Student: I have a target, UPF0235 protein BHK69_03685 from Alphaproteobacteria, and a nanobody meant to bind it. Numbering simply counts along each chain.
Target sequence: MPAWRESPDGLLLSVRLTPRGGRDGLDGVETLADGREVLKVRVRASPSDGEANAALVALLAKLLGLPRSRVTLVAGASARSKTVLLEGDSATLLARLAAFLAAG
Starting nanobody: EVQLVESGGGLVQPGGSLRLSCAASGYTFSIYFIGWYRQAPGKGREFVAAILSDGRTPYADSVKGRFTISRDNSKNTVYLQMNSLRAEDTAVYYCAALLRGRYRPDYWGQGTQVTVSS

Predicted structure:
């Protein structure tokens, strides 16, 4: 299962969030033991009480030029593995996201 | 493997036009999209336009109505027609390919310089 997939409402991301990571950013994709892919994301924010979740939402909104209201944590609020919906045209969102993943 | 070669960059006056080409070779059958990205000095890489295998053509807001992306499948070539060019369009333009089943575009051209100056 890829880390991103298109949906009628936009682009769904499978994310593994690392709080207190020293910086906010994307760390590439990890393939889990069951073959699922996750986009690794780190944030400086503390793991407590939605601070890391809010930082994740803010980071993705900033990178993709979306208002925060179009970035929704749809699963995994209390887990490190999360599903995020980016609302909008999925082709545009994917093409924009790709700029940040290619930097290796 | 996919190889991408850009051409068509150059120096042009504001209001002018250029057409960039991105010739693809190798396992082009597996390409999910080919996209154009640009990078001005001291700035990050910016999405410009892409063409997906199903024909969708997303554009960045800053270029909508001025740039048109198209594809000639018989030549495995993607074109970016850039009209009404402005100084802020000055950048190195890169084409990149995302393959089906991949999470990032692993294949990039070497880039072609576009300079818009009076």
């Amino acid at each position: 299962m890829p880390a991103w997939r298109e949906s009628p409402d936009g682009l769904l991301l499978s994310v593994r969030l690392t709080p207190r990571g020293g910086r906010d950013g994307l760390d590439g994709v990890e393939t889990l033991a069951d073959g699922r892919e996750v986009l690794k994301v780190r944030v400086r924010a503390s793991p407590s009480d939605g601070e890391a979740n809010a930082a994740l939402v803010a980071l993705l909104a900033k990178l993709l030029g979306l208002p925060r209201s179009r970035v929704t944590l749809v699963a995994g609020a209390s887990a490190r593995s999360k599903t995020v919906l980016l609302e909008g045209d999925s082709a545009t969102l994917l093409a924009r996201l790709a700029a940040f993943l290619a930097a290796g | 493997e996919v190889q991408l070669v850009e051409s068509g960059g150059g120096l042009v006056q504001p209001g002018g036009s250029l057409r960039l080409s991105c010739a693809a070779s190798g396992y082009t059958f597996s390409i999910y999209f080919i996209g154009w990205y640009r990078q001005a000095p001291g700035k990050g890489r910016e999405f410009v336009a892409a063409i997906l295998s199903d024909g969708r053509t997303p554009y960045a807001d800053s270029v909508k109505g001025r740039f048109t992306i198209s594809r000639d499948n018989s030549k495995n070539t993607v074109y970016l027609q850039m009209n009404s060019l402005r100084a802020e369009d000055t950048a190195v333009y890169y084409c990149a390919a995302l393959l089906r089943g991949r999470y990032r575009p692993d294949y990039w051209g070497q880039g072609t310089q576009v300079t818009v100056s009076s």
Which surface of the target does the nanobody cover?

Tutor: Mostly one face of a helix, where Ala91, Thr92, Leu94, Ala95, Arg96, Ala98, Ala99 and Leu101 lie, plus neighbouring strands that offer Trp4, Glu6 and Val29. It is largely greasy, with small alanines and a few charges. On the binder, Tyr32 and Phe33 come from CDR1, Leu52, Arg56 and Pro58 from CDR2, and Leu98, Tyr103, Arg104 and Pro105 from CDR3. Framework residues Tyr37, Phe47 and Trp108 cover the helix too. Keep in mind that the structures and outcomes here all come from computation; no assay has measured any of them.

Student: Take the starting design as the reference, then. Arg56 is in CDR2. Is Arg56Tyr likely to make the binder stickier toward the target?

Tutor: No, it is predicted to be far less sticky. In the reference, Arg56 forms a salt bridge with the target's Glu6 and rests on Ala91. For Tyr56 the model finds no trustworthy placement. Tyrosine carries no positive charge to pair with Glu6, which may be the reason.

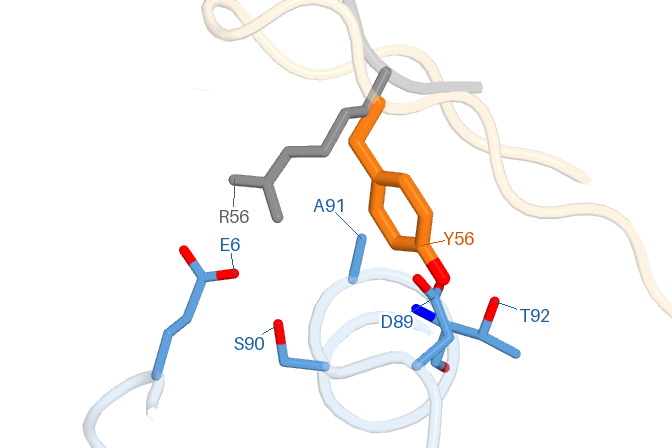
Close-up of Arg56Tyr, laid onto the earlier design's pose: old side chain gray, new one orange, target residues Glu6, Asp89, Ser90, Ala91 and Thr92 blue. Each close-up shows one of several predicted models, with close polar atoms joined by dashes; the discussion ignores those that don't recur across predictions.

Student: Now three changes together: Phe29Ser and Tyr32Ile in CDR1, with Arg102Ser in CDR3. Could they boost the avidity of the binder for the target?

Tutor: No, they likely reduce binding, and by a large margin. Tyr32 packs against Trp4 and Leu94 and hydrogen-bonds to Glu6. Phe29 has no lasting contact, and Arg102 only grazes Trp4. The variant's pose can't be trusted, so its new contacts are unknown. Isoleucine has neither an aromatic ring nor a polar group for Glu6, a plausible part of the loss, but the three changes can't be separated.

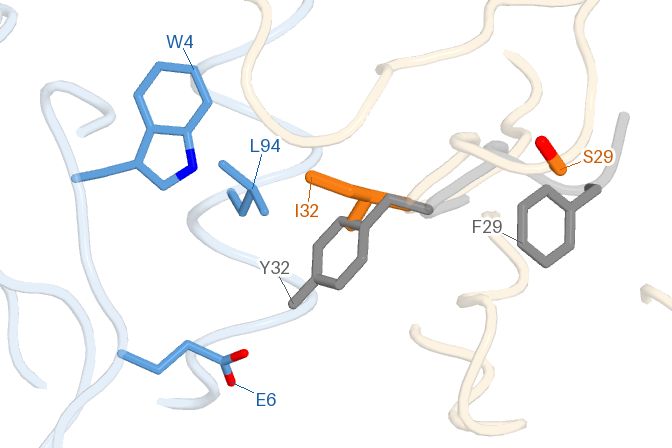
Close-up of Tyr32Ile and Phe29Ser, with target residues Trp4, Glu6 and Leu94.

Student: Next, Pro58Leu in CDR2 with Tyr103Lys and Arg104Gly in CDR3. Is the binding of the binder to the target lower or higher?

Tutor: Much lower, according to the prediction. Pro58 had covered Ala91 and Thr92, Tyr103 had covered Val29, and Arg104 had lain against Leu101. None of the replacements has a dependable position. Glycine has no side chain with which to cover Leu101, which may contribute, though blame can't be divided among the three.

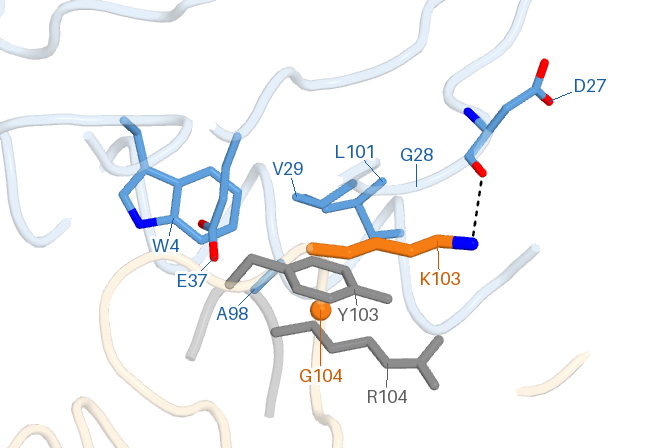
Close-up of Tyr103Lys and Arg104Gly, with target residues Trp4, Asp27, Gly28, Val29, Glu37, Ala98 and Leu101.

Student: Back to CDR1, with one change. How does the Tyr32Met variant stack up against the reference on binding?

Tutor: Behind it, the model predicts. Met32 still packs on Trp4 and Leu94, but the hydrogen bond to Glu6 is gone. Elsewhere, the binder's Leu98 comes away from Trp4. Methionine supplies grease but not tyrosine's polar hydroxyl, which probably matters beside Glu6.

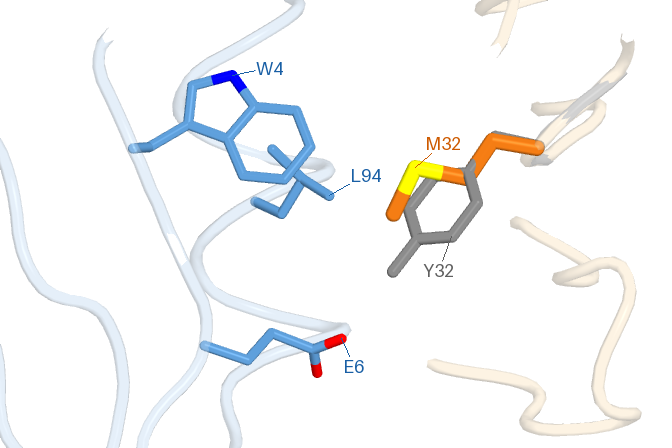
Close-up of Tyr32Met, with target residues Trp4, Glu6 and Leu94.

Student: What about Ala50Phe in CDR2 with Tyr103Leu and Arg104Met in CDR3? Is that combination likely to make the binder stickier?

Tutor: No, likely less sticky, even though many contacts are added. Phe50 packs on Ala95, where Ala50 was only marginal. Leu103 reaches Trp4, Val29, Leu39, Leu97 and Leu101, whereas Tyr103 met Val29 alone. Met104 stays on Leu101, and Arg56 adds a salt bridge with Asp89. Against that, Pro58 leaves Ala91 and Thr92, and Leu98 leaves Trp4. The contacts don't settle why the balance is unfavorable.

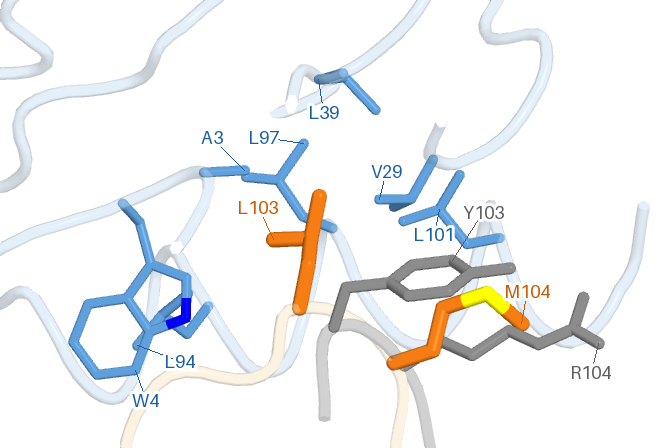
Close-up of Tyr103Leu and Arg104Met, with target residues Ala3, Trp4, Val29, Leu39, Leu94, Leu97 and Leu101.

Student: Still on the starting design: could Pro58Glu, paired with Arg102Tyr, boost the binder's avidity?

Tutor: No, binding likely stays about level, so the reference doesn't change. Glu58 keeps Thr92, gives up Ala91, and gains both packing and a salt bridge with the target's Arg96. Tyr102 only brushes Trp4, as Arg102 did. Meanwhile Arg56 trades Glu6 for Asp89, Leu98 leaves Trp4 and Arg104 leaves Leu101. Glutamate's negative charge suits Arg96, but these losses may cancel the benefit.

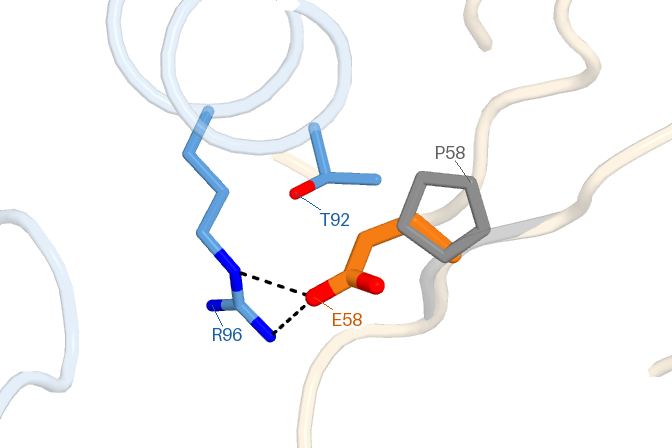
Close-up of Pro58Glu, with the old binder laid onto the new pose and target residues Thr92 and Arg96.

Student: Arg56Lys keeps the positive charge. Is binding lower or higher after it?

Tutor: Lower, by prediction. Lys56 pairs with Asp89 instead of Glu6 and no longer rests on Ala91. Pro58 also loses Ala91, and Leu98 loses Trp4. There are gains, with Tyr32 on Ala91, Tyr37 on Ala98 and a hydrogen bond from Tyr59's backbone to Arg96, yet they don't appear to compensate. Charge alone seems insufficient here; lysine is not a full stand-in for arginine.

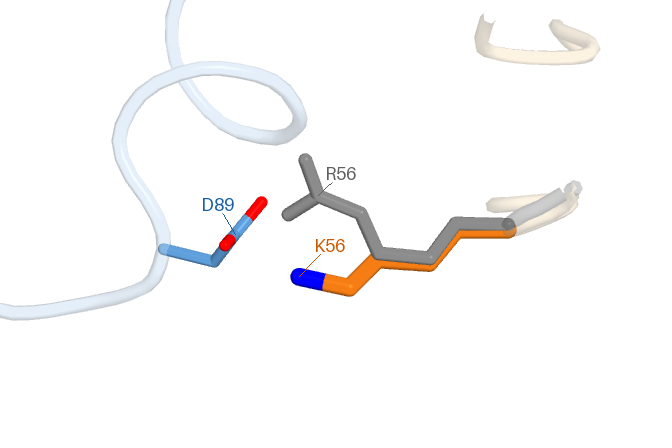
Close-up of Arg56Lys, with the old binder laid onto the new pose and target residue Asp89.

Student: And Pro58His on its own? How does that variant compare with the reference on binding?

Tutor: Far behind it, on the prediction. Pro58 had packed on Ala91 and Thr92, while His58 gets no reliable pose. Unlike the glutamate tried here, histidine brings no negative charge for nearby Arg96, which may be why it is not tolerated as well.

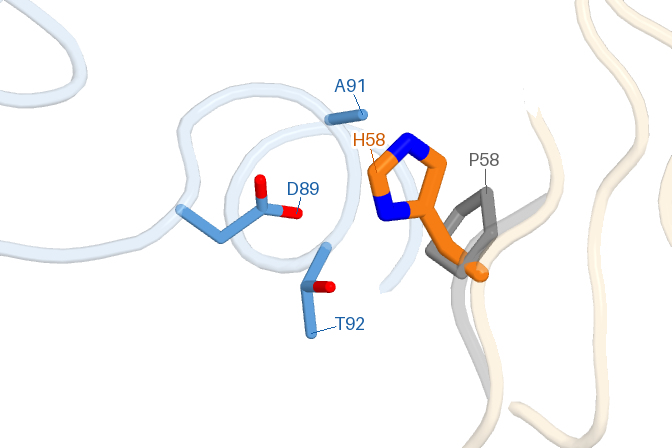
Close-up of Pro58His, laid onto the earlier design's pose, with target residues Asp89, Ala91 and Thr92.

Student: Suppose Pro58His comes with Tyr59Asn, its CDR2 neighbour. Is the pair likely to make the binder stickier?

Tutor: No, likely much less sticky. Tyr59 had only a slight touch on Thr92, and neither new residue can be placed with confidence. Since His58 alone already carries a large predicted penalty, this variant says little about Asn59.

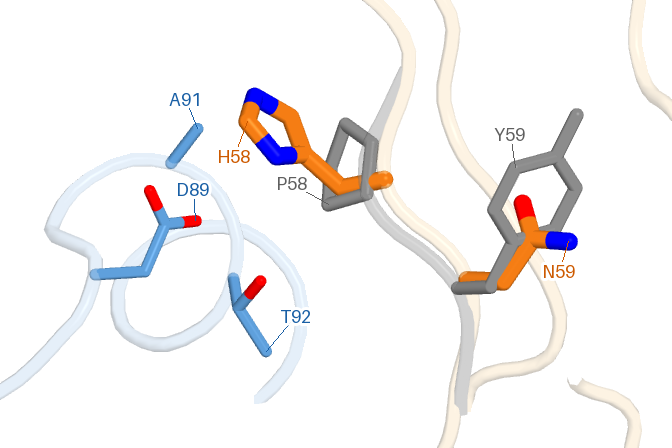
Close-up of Pro58His and Tyr59Asn, laid onto the earlier design's pose, with target residues Asp89, Ala91 and Thr92.

Student: Leu98, in CDR3, packs on the target's Trp4. Could Leu98Asp boost binding?

Tutor: Yes, it likely does. Asp98 itself has no steady contact, but the whole pose shifts. Tyr37 now also packs on Ala98, Arg56 adds a hydrogen bond to Ser90, and Arg102 forms a salt bridge with Glu37, while Arg104 leaves Leu101. The benefit therefore looks indirect, coming from the rearrangement. The design with Asp98 becomes the reference.

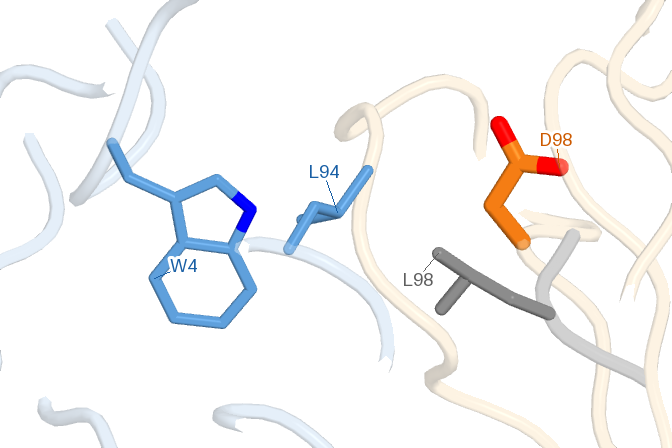
Close-up of Leu98Asp, with target residues Trp4 and Leu94.

Student: In this new reference Tyr103 packs on the target's Pro2. Is binding lower or higher after Tyr103Phe?

Tutor: Much lower, the model predicts. Phe103 has no pose worth trusting. The change removes only a hydroxyl, and the known contacts don't explain so large a drop.

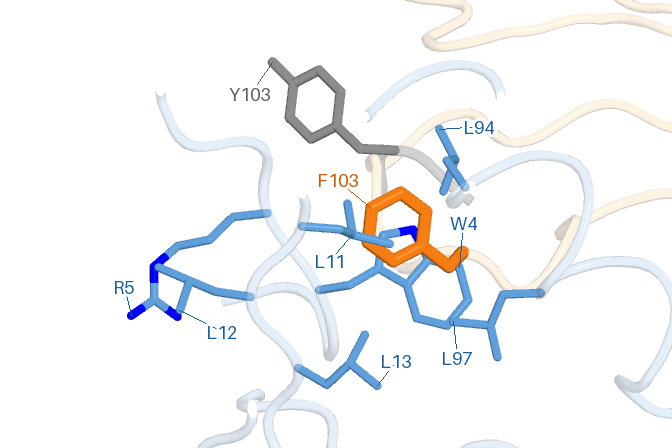
Close-up of Tyr103Phe, laid onto the earlier design's pose, with target residues Trp4, Arg5, Leu11, Leu12, Leu13, Leu94 and Leu97.

Student: With Asp98 still in place, consider Arg56Ile, Tyr103Val and Arg104Thr together. How do they stack up against the reference?

Tutor: Far behind it, as predicted. Arg56 had paired with Glu6, hydrogen-bonded to Ser90 and packed on Ala91. Tyr103 had covered Pro2, and Arg104 had packed on Trp4 and Val29 while pairing with Glu37. The replacements have no credible placement. Two positive charges facing acidic residues are gone, a likely factor, though the changes were not tested apart.

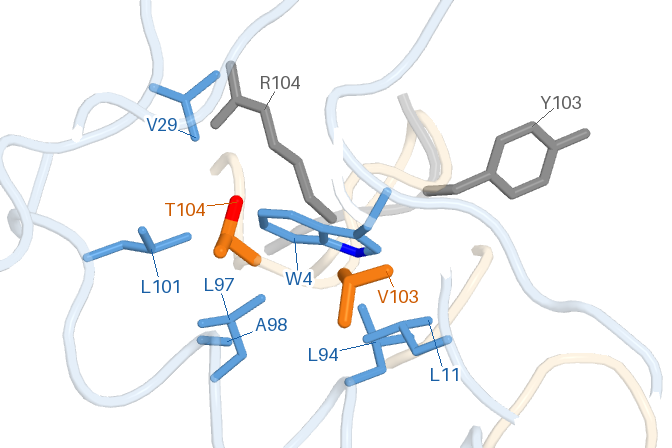
Close-up of Tyr103Val and Arg104Thr, laid onto the earlier design's pose, with target residues Trp4, Leu11, Val29, Leu94, Leu97, Ala98 and Leu101.

Student: Another CDR3 triple: Asp98Leu, which restores the original residue, with Leu99Pro and Tyr103Phe. Is it likely to make the binder stickier?

Tutor: Yes, likely stickier. The pose shifts again, and Phe103 now packs on Ala3, Trp4, Leu13, Val29, Glu37, Val38, Leu39, Leu97 and Leu101, with its backbone hydrogen-bonded to Glu37. Leu98 packs on Leu94; Pro99 touches nothing steadily. Tyr32 gains Trp4 and packing on Glu6, while Arg56 loses Ser90 and Ala91. A greasy aromatic ring fits such a greasy patch, but Phe103 fared badly beside Asp98 and Leu99, so its neighbours seem to matter. Leu98, Pro99 and Phe103 all carry forward in the new reference.

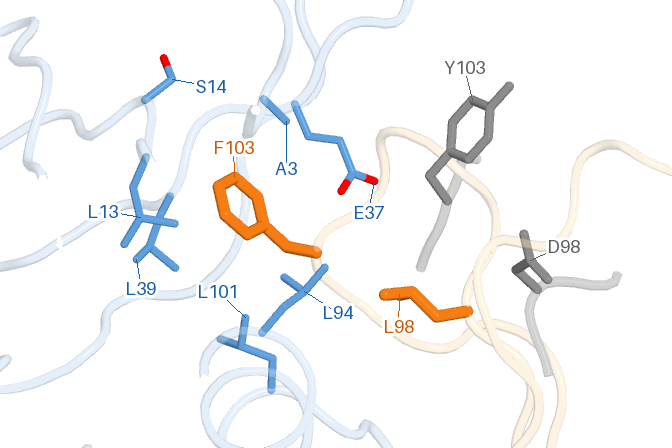
Close-up of Tyr103Phe and Asp98Leu, with the old binder laid onto the new pose and target residues Ala3, Leu13, Ser14, Glu37, Leu39, Leu94 and Leu101.

Student: From there, could Leu52Val, Leu98Val and Phe103Leu together boost the avidity?

Tutor: No, they likely reduce binding. Leu103 keeps Trp4, Val29, Leu97, Leu101 and the backbone hydrogen bond, but loses Ala3, Leu13, Val38, Leu39 and packing on Glu37. Val52 retains only a faint touch on Ala91, and Val98 swaps Leu94 for a faint touch on Ala98. All three side chains are smaller and probably cover less, but their shares can't be told apart.

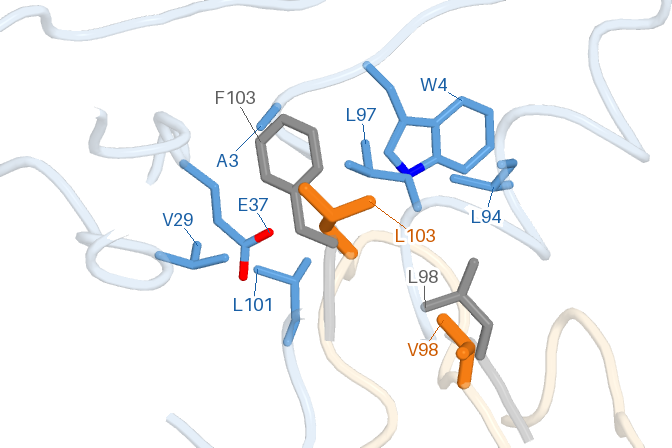
Close-up of Phe103Leu and Leu98Val, with target residues Ala3, Trp4, Val29, Glu37, Leu94, Leu97 and Leu101.

Student: Phe33 in CDR1 sits on Ala95. Is binding lower or higher after Phe33Tyr?

Tutor: Neither; the prediction is essentially the same, and the reference stands. Tyr33 still packs on Ala95, and the only listed loss is Phe103's contact with Leu13. Both side chains are aromatic, which probably explains the tie.

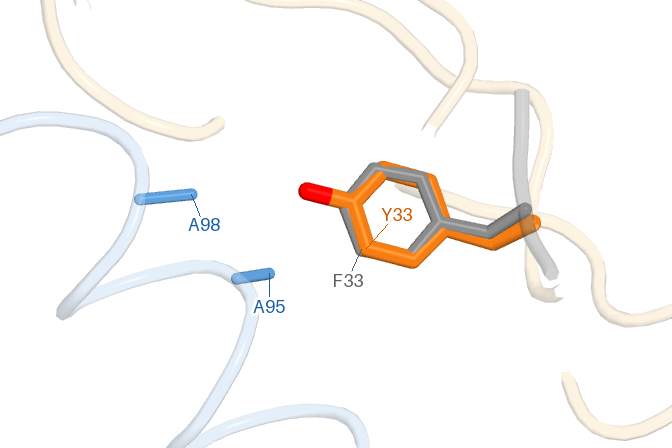
Close-up of Phe33Tyr, with target residues Ala95 and Ala98.

Student: How does the Thr28Ile variant, also in CDR1, compare with the reference?

Tutor: Roughly level, by prediction, so it is not carried forward. Neither Thr28 nor Ile28 has a steady contact with the target, which fits the lack of effect.

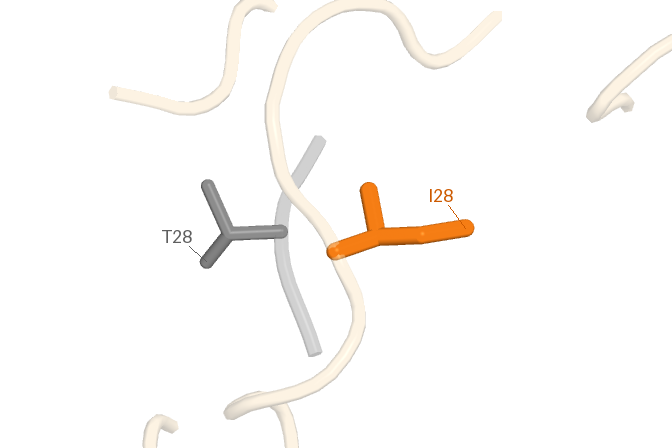
Close-up of Thr28Ile, with no target residue close enough to be drawn.

Student: Tyr32 now packs on Trp4, Glu6 and Leu94 and hydrogen-bonds to Glu6. Is Tyr32Leu likely to make the binder stickier?

Tutor: No, likely far less sticky. Leu32 keeps just a marginal touch on Leu94. The damage extends further: Asp61 loses its salt bridge with Arg96, and Arg102 loses its salt bridge with Glu37. Leucine is greasy but has no ring and no polar group for Glu6, a probable cause.

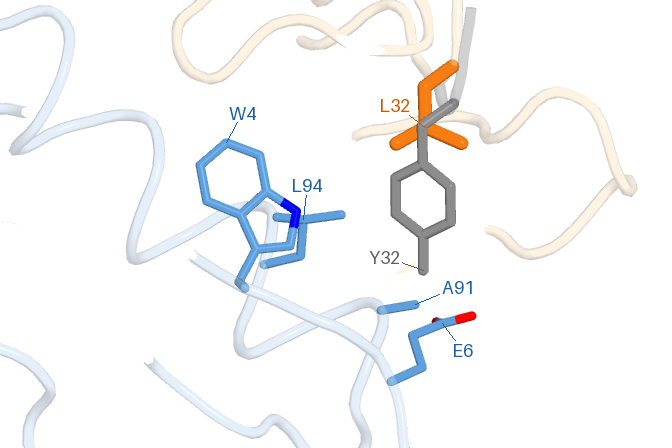
Close-up of Tyr32Leu, with target residues Trp4, Glu6, Ala91 and Leu94.

Student: Could Arg56Trp, together with Gly101Asp in CDR3, boost binding?

Tutor: No, they likely reduce it greatly. Trp56 finds plenty to pack on, namely Leu63, Leu64, Arg96 and Phe100, but the pose moves and Tyr32 loses both Trp4 and Glu6. Asp101 has no steady contact, where Gly101 had slight ones with Ala3 and Trp4. Tryptophan can't replace arginine's charge opposite Glu6, which may weigh here, though Asp101 could also contribute.

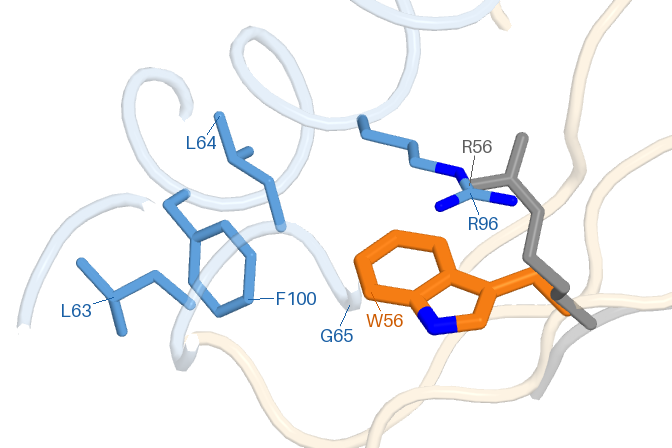
Close-up of Arg56Trp, with the old binder laid onto the new pose and target residues Leu63, Leu64, Gly65, Arg96 and Phe100.

Student: Leu52Val returns, this time with Pro99Ser. Is binding lower or higher?

Tutor: Higher, the model predicts. That is not obvious from the contacts: Val52 merely grazes Ala91, where Leu52 packed, Ser99 gains only a slight touch on Trp4, and Phe103 loses Leu13. Nothing here explains the gain or shows which change brings it. Both carry forward, and this is the best design overall, predicted to bind far better than the start.
Final nanobody: EVQLVESGGGLVQPGGSLRLSCAASGYTFSIYFIGWYRQAPGKGREFVAAIVSDGRTPYADSVKGRFTISRDNSKNTVYLQMNSLRAEDTAVYYCAALSRGRFRPDYWGQGTQVTVSS

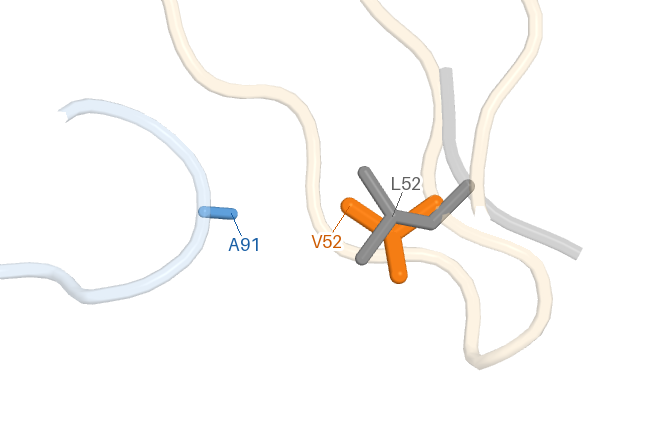
Close-up of Leu52Val, with target residue Ala91.



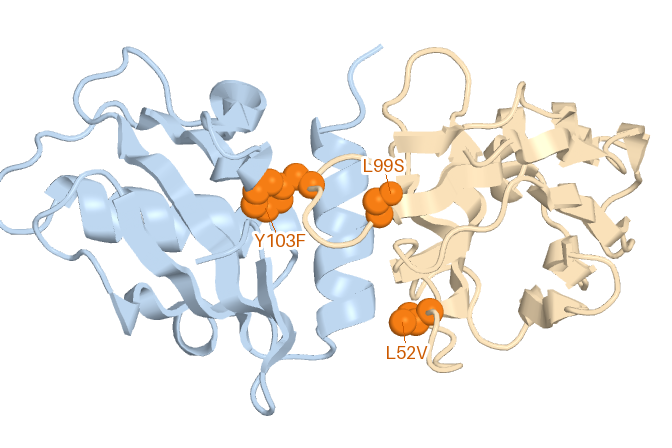
The whole final complex, target pale blue and binder pale orange, with the side chains that differ from the start shown as orange spheres.

Student: So what does this target want from a binder?

Tutor: The predictions favor three anchors. Position 32 wants tyrosine, which combines a ring for Trp4 and Leu94 with a hydrogen bond to Glu6; methionine and leucine alone both fall behind. Position 56 wants arginine, paired with Glu6; tyrosine and even lysine alone do worse. Position 103 favors phenylalanine in the greasy patch around Val29, Leu97 and Leu101, but only with a suitable loop around it, since the same change fails beside Asp98 and Leu99.

Around these, keep aromatic residues over the helix's alanines: Tyr37 and Phe47 stay throughout, and position 33 accepts phenylalanine or tyrosine. Proline suits position 58. Histidine there is predicted to be costly, while glutamate holds level in a pair. Arginines at 102 and 104 can serve Glu37 and Leu101, though their replacements were only tried in combinations. Val52 and Ser99 help as a pair, for reasons still unclear.

Avoid giving up the charge at 56 or the ring and hydroxyl at 32, and don't judge a change by its number of contacts: some variants gain many and are still predicted to bind less well.